# A nanobody against Ppha_2415, substitution by substitution

A phenylalanine just short of the C terminus marks the site considered here on UPF0235 protein Ppha_2415 from Pelodictyon phaeoclathratiforme. The site also takes in a short strand, hydrophobic helical residues and several basic side chains.

The target sequence: MIELREKNGSAVFVVKAQPRSSKSRVCGLYNGGLKVNLKAAPVDDAANRECCELFSKLFRIPPSRVHILSGQSSRTKTVMVEGISSKAAALVLEPFG

The starting nanobody, 125 residues long: QVQLQESGGGLVQPGGSLRLSCAASGFTSDDYIMGWFRQAPGKEREFVAASYELAAAPNYADSVKGRFTISTDNAKNTVYLQMNSLNSGDTAVYYCAAGGGVGRSWRSEEGYDYWGQGTQVTVSS

Here is the predicted structure of the unmutated complex.
């Protein structure tokens, strides 16, 4: 089960990035967070933009409303989806877990 | 306007195989969650399978897992359901559906905004 926190009405969750994939895709649960495939290396700005674009499409919100709160240079990133409650986010993420 | 058209249904013997197609028009299928549901006579419509471009793996109902495979051909804007090892419990009208609203379950009808007309699959000896 994904571990979701809520900060001012916005869901927060952990993402584990897997680099050098052919496509940006959500793979499933990993240690209470989400495992994602990214094309770029997880330690640079391209990976962070790619991660934000992935969740932007998944939650149907602009990329500017997806925030990397920590782990910008790490395979393990903390992501916030602005304006999406933890309950709503759980429903969107249900099929992956 | 958005349209979904199923095809490929028919009569098949137990243990047989059938491939359903769902042609989508009026939208790009990779922007949506694409699902298959089925309804047997006298029963509620039930979830079968769903896929989404942003997900590494599709989702299946337990009753079809390992026997059915959902796939997509984005160039043809078409979703397929390969059905193997069919048995009498698979007899139903099969519906293609498209959806993707935030906060909606992929496994329930409420998660889908557009529906096809259905195609009949009958498994009988």

Residues are numbered sequentially along each chain, with no antibody scheme. Every structure and outcome below was computed, and none was tested at the bench. A script chose the substitutions and made each candidate from the parent, the best design up to that point.

## 1. Y52->K and E53->L

These CDR2 neighbours had no assignable contacts, because the starting nanobody could not be placed reliably on the target. With both substitutions, it was predicted to bind worse. The candidate's placement was also uncertain, so contacts could not explain the loss.

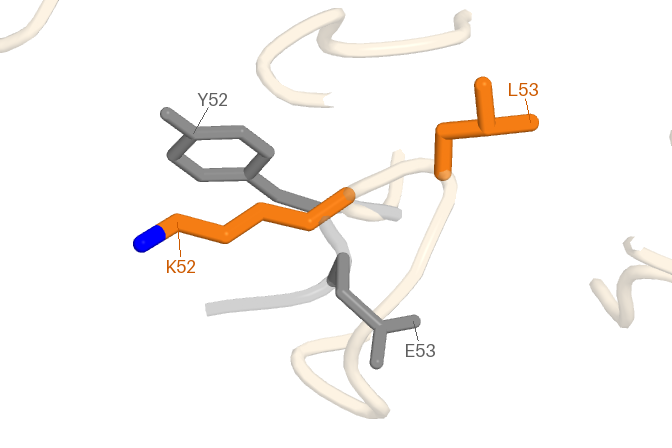
Y52->K and E53->L, with the old binder laid onto the new pose, old side chains gray and new ones orange; target residues, blue in other close-ups, are too distant to appear. Here and below, any dashes link polar atoms that lie close in one sampled model; the text follows the consensus of the predictions, so the two can differ.

## 2. Y32->W and G103->A

Neither Y32 in CDR1 nor G103 in CDR3 had a defined partner. The predicted outcome was essentially no change in affinity, and the parent stayed. W32 made no consistent contact, while A103 grazed target A88, L91 and V92, perhaps too lightly to matter.

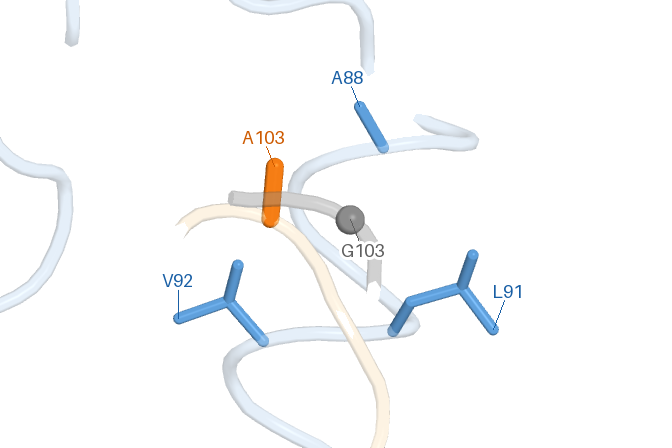
G103->A with target A88, L91 and V92.

## 3. D31->P and Y32->V

This candidate replaced an acid and an aromatic in CDR1, both without known contacts. Predicted binding stayed about level. No dependable binding mode emerged, and the pair was dropped.

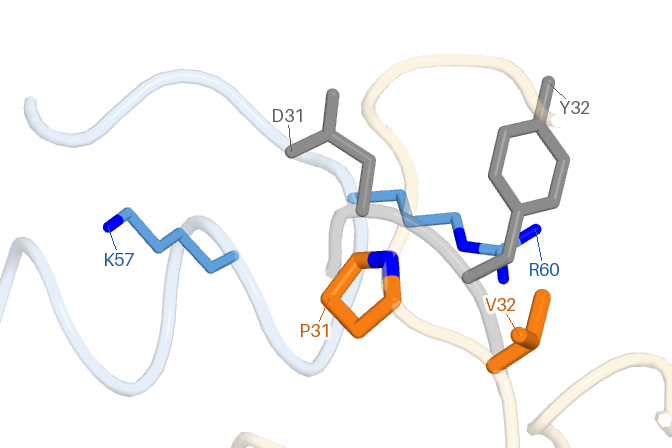
D31->P and Y32->V with target K57 and R60.

## 4. E53->G and A56->Q

In CDR2, still unplaced, one side chain was removed and another lengthened. The resulting nanobody was expected to bind less well than the parent. Its docking was too uncertain to show why.

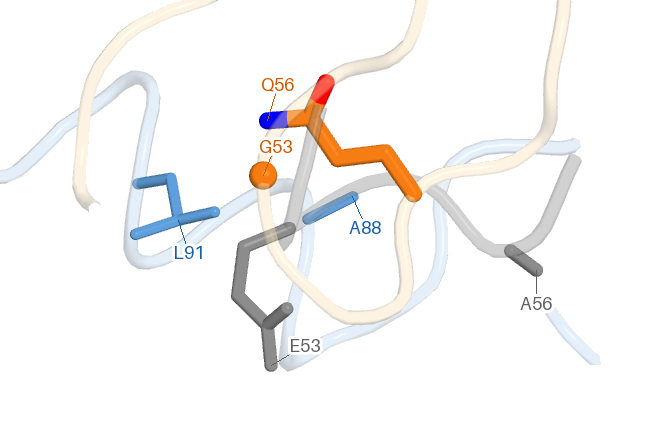
E53->G and A56->Q with target A88 and L91, the old binder laid onto the new pose.

## 5. G100->I and S105->W

Two small CDR3 residues with no established partners became bulky and hydrophobic. The prediction was for roughly unchanged affinity. The added bulk did not settle the nanobody on the target and was not kept.

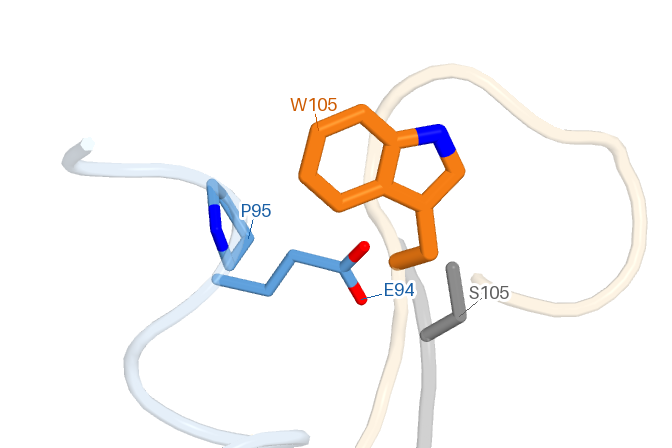
S105->W with target E94 and P95.

## 6. A56->P and G101->A

Both substitutions restricted the backbone, in CDR2 and CDR3 respectively, at positions whose contacts were unknown. Computed binding went down. With neither complex well defined, the cause remained open.

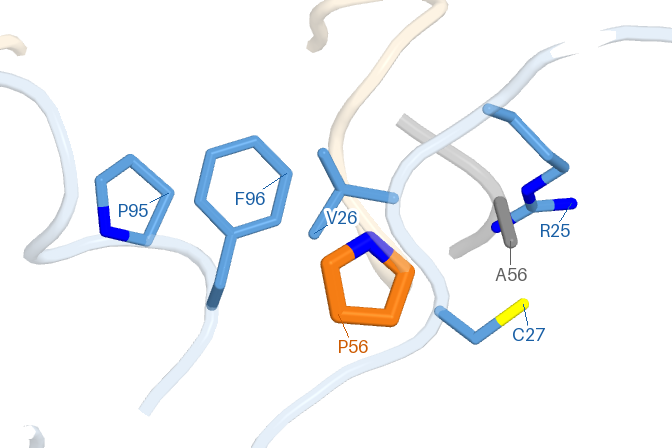
A56->P with target R25, V26, C27, P95 and F96.

## 7. A56->G and S105->F

Binder A56 lost its methyl group and S105 became aromatic; neither had a known partner. This candidate was predicted to bind more weakly. Again there was no trustworthy interface to interpret.

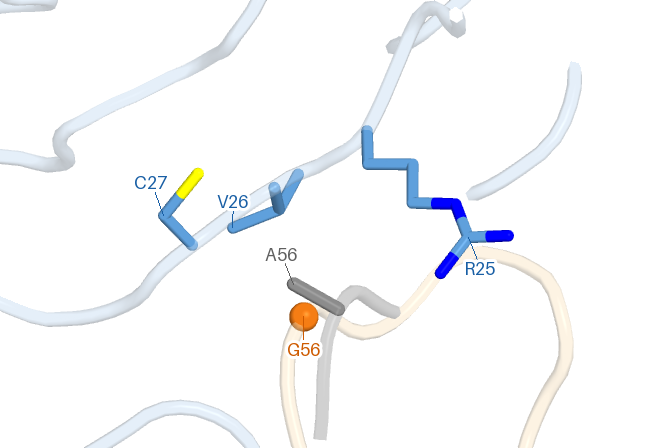
A56->G with target R25, V26 and C27.

## 8. A55->Q

A flexible polar side chain replaced a CDR2 alanine of undetermined contacts. The modelled result was a loss of affinity. Glutamine left the nanobody's position unresolved.

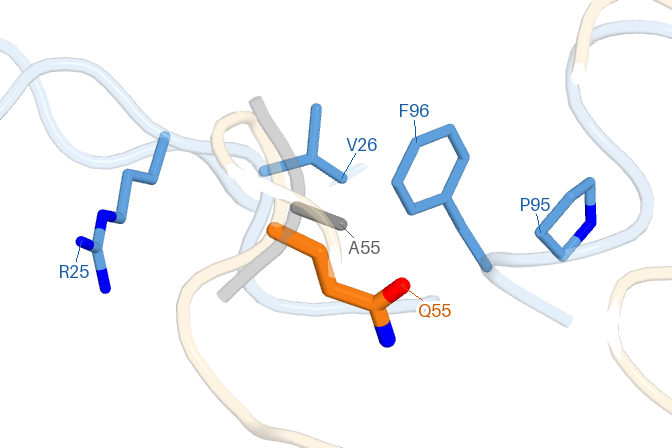
A55->Q with target R25, V26, P95 and F96.

## 9. Y52->L

Binder Y52, still without an assigned partner, became aliphatic. Predicted binding fell. No reliable contacts accounted for this, and the starting sequence remained the parent.

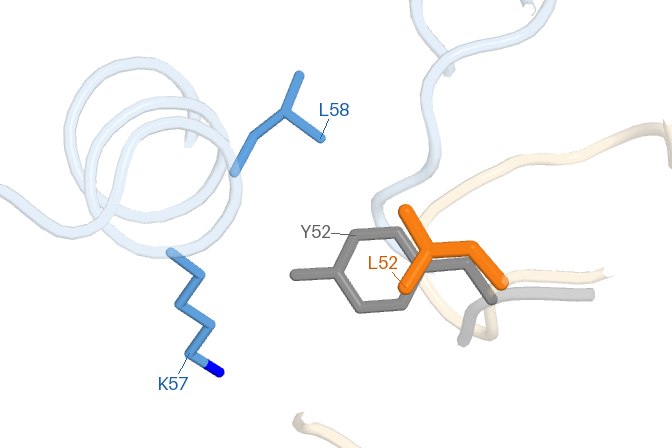
Y52->L with target K57 and L58.

## 10. A55->Y

The unplaced CDR2 alanine was this time exchanged for an aromatic. With tyrosine there, the nanobody was predicted to bind better, and it became the parent.

The complex was now well enough defined to read. Y55 packed against target V26, L58 and F96 and hydrogen-bonded to the backbone of V92. A ring that covers hydrophobic surface while presenting a polar tip probably suited this spot. Glutamine can also hydrogen-bond, but lacks that broad nonpolar face.

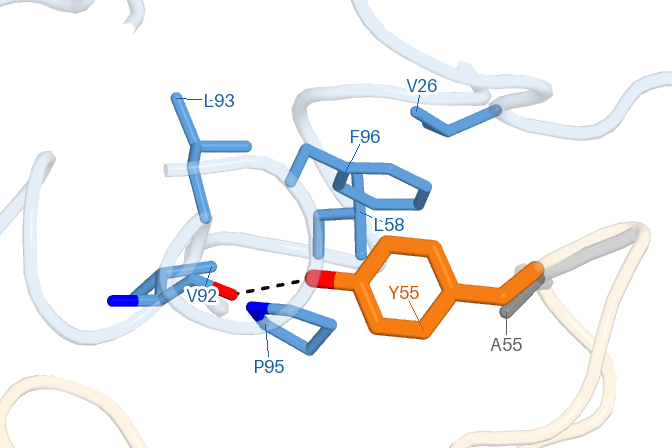
A55->Y with target V26, L58, V92, L93, P95 and F96.

## 11. L54->F

Binder L54 in CDR2 shared a main-chain hydrogen bond with target V26 and lay against target L54, K57 and L58. For phenylalanine, the prediction was a large loss of affinity. The defined binding mode vanished, suggesting that the ring could not fit against the helix while the backbone stayed paired with the strand.

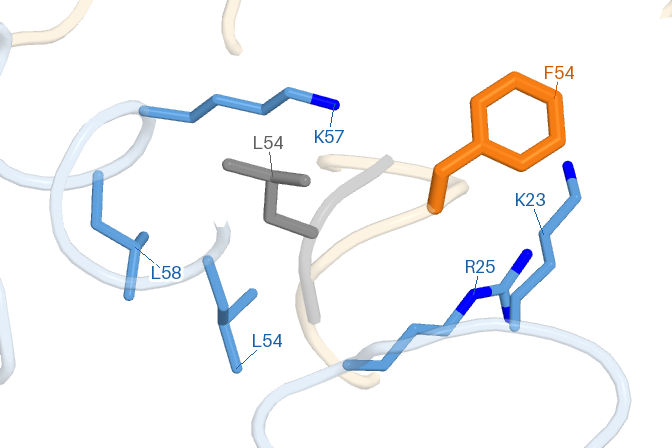
L54->F laid onto the parent's pose, with target K23, R25, L54, K57 and L58.

## 12. Y52->P and S105->V

In the parent, Y52 rested on target L58 and S105 hydrogen-bonded to target E94. With both replaced, computed binding dropped sharply, and the nanobody could no longer be placed. Proline may have distorted CDR2, and valine has no hydroxyl to offer, but the two effects could not be separated.

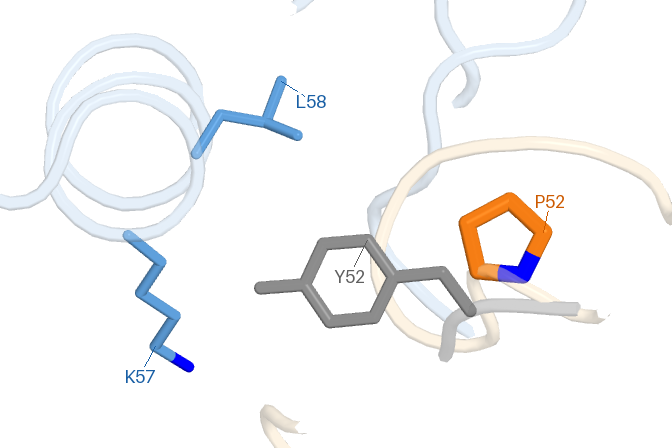
Y52->P laid onto the parent's pose, with target K57 and L58.

## 13. G101->N and G103->Y

Of these CDR3 glycines, G101 had no lasting contact and G103 only brushed target A88, L91 and V92. The candidate was expected to bind better, and both substitutions were carried forward.

Y103 packed among target F59, I84, A88 and V92 and hydrogen-bonded to the F59 backbone, whereas N101 found no steady partner. Binder Y52 gained a hydrogen bond to target R60, and binder V102 traded packing on F59 for R60. Tyrosine plausibly filled a patch that alanine had only skimmed in candidate 2, although it was never tried without N101.

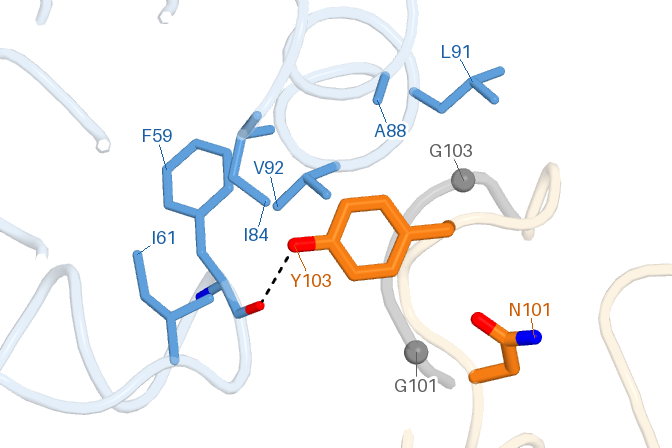
G103->Y and G101->N with target F59, I61, I84, A88, L91 and V92.

## 14. L54->T and S105->R

Binder L54 still paired with the target V26 backbone and leaned on K57 and L58, while S105 bonded to target E94. The computed outcome was a large loss of affinity, and no reliable placement survived. Threonine may have been too small and polar where phenylalanine had been too bulky, though the arginine could also have been responsible.

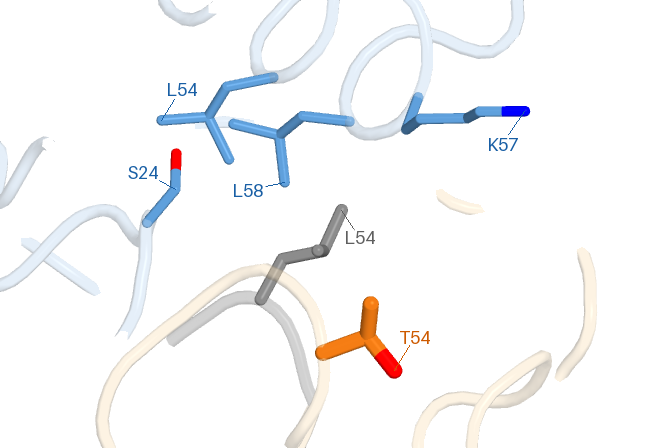
L54->T with target S24, L54, K57 and L58.

## 15. G100->L and E110->R

In CDR3, G100 just reached target R60, and E110 had no persistent contact. Predicted binding rose, making this the new parent.

L100 hydrogen-bonded to R60 through its backbone, and binder D31 now packed against the same arginine. R110 made no steady contact. Leucine may have restrained the loop in a useful shape, but an indirect effect of the charge reversal could not be excluded.

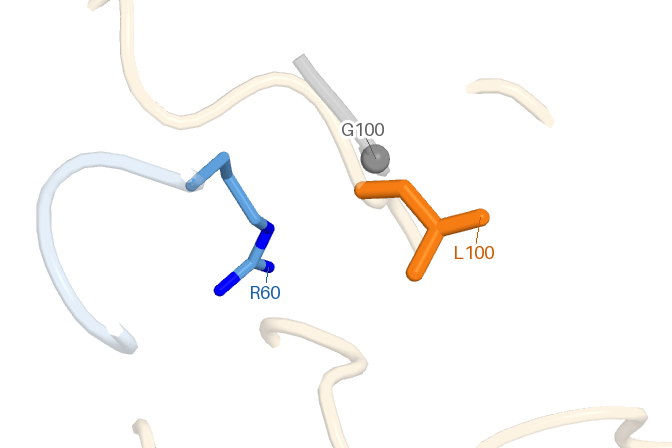
G100->L with target R60.

## 16. S105->A and R107->K

In this parent, S105 lightly touched target P95, and R107, also in CDR3, lay against target F96. With both changed, the nanobody was predicted to bind worse, so the parent was retained. A105 grazed target E94, and K107 held no steady contact. Arginine's flat guanidinium group probably suited the F96 ring better than lysine's amine, although losing the serine may have contributed.

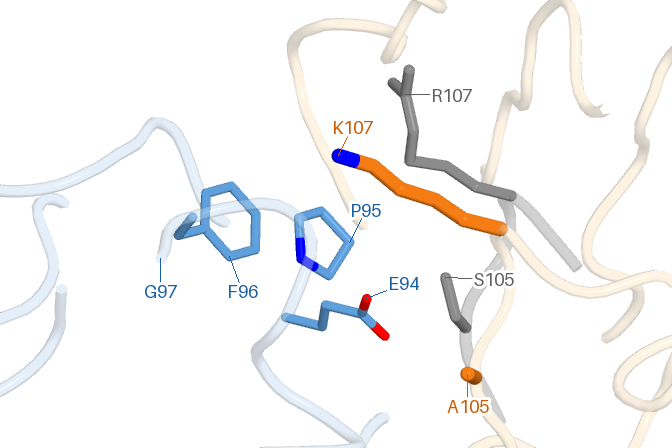
S105->A and R107->K with target E94, P95, F96 and G97.

## The resulting design

Candidate 15 was the best overall, carrying A55->Y, G100->L, G101->N, G103->Y and E110->R. It was predicted to bind far better than the start, with moderate confidence in the modelled interface.

Its sequence: QVQLQESGGGLVQPGGSLRLSCAASGFTSDDYIMGWFRQAPGKEREFVAASYELYAAPNYADSVKGRFTISTDNAKNTVYLQMNSLNSGDTAVYYCAAGLNVYRSWRSERGYDYWGQGTQVTVSS

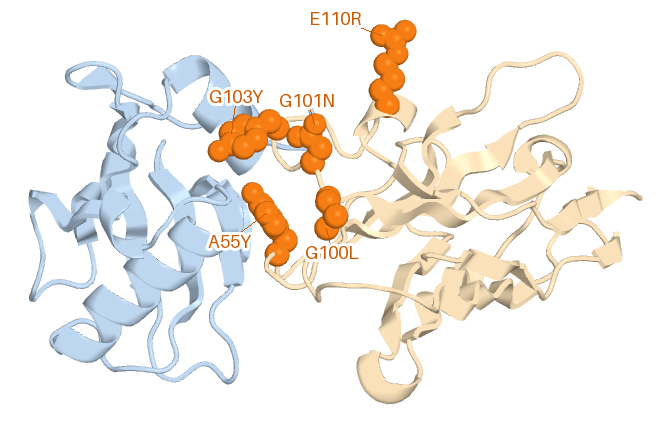
The whole final complex, with the target pale blue, the binder pale orange and side chains that differ from the start as orange spheres.

## What this target wants

The predictions favored tyrosines at binder positions 55 and 103, each covering hydrophobic surface and hydrogen-bonding to the target backbone. Only the benefit of Y55 was isolated. They also favored leucine at binder position 54, fitted against the target helix, with its backbone and that of A56 bonded to target V26.

Target R60 gathered binder D31, Y52, L100 and V102. The hydrogen bonds from D31 and L100 used their backbones, so loop shape may matter there as much as side-chain identity. At the target's tail, F96 was met by binder N59, W106 and R107, all with planar groups, and W106 also shared a main-chain hydrogen bond with P95.

The predictions argued most clearly against phenylalanine at binder position 54 and, in the starting background, glutamine at 55 or leucine at 52. Threonine at 54, lysine or proline at 52, lysine at 107 and replacements of E53 or A56 also looked best avoided, though each was tried only as part of a pair.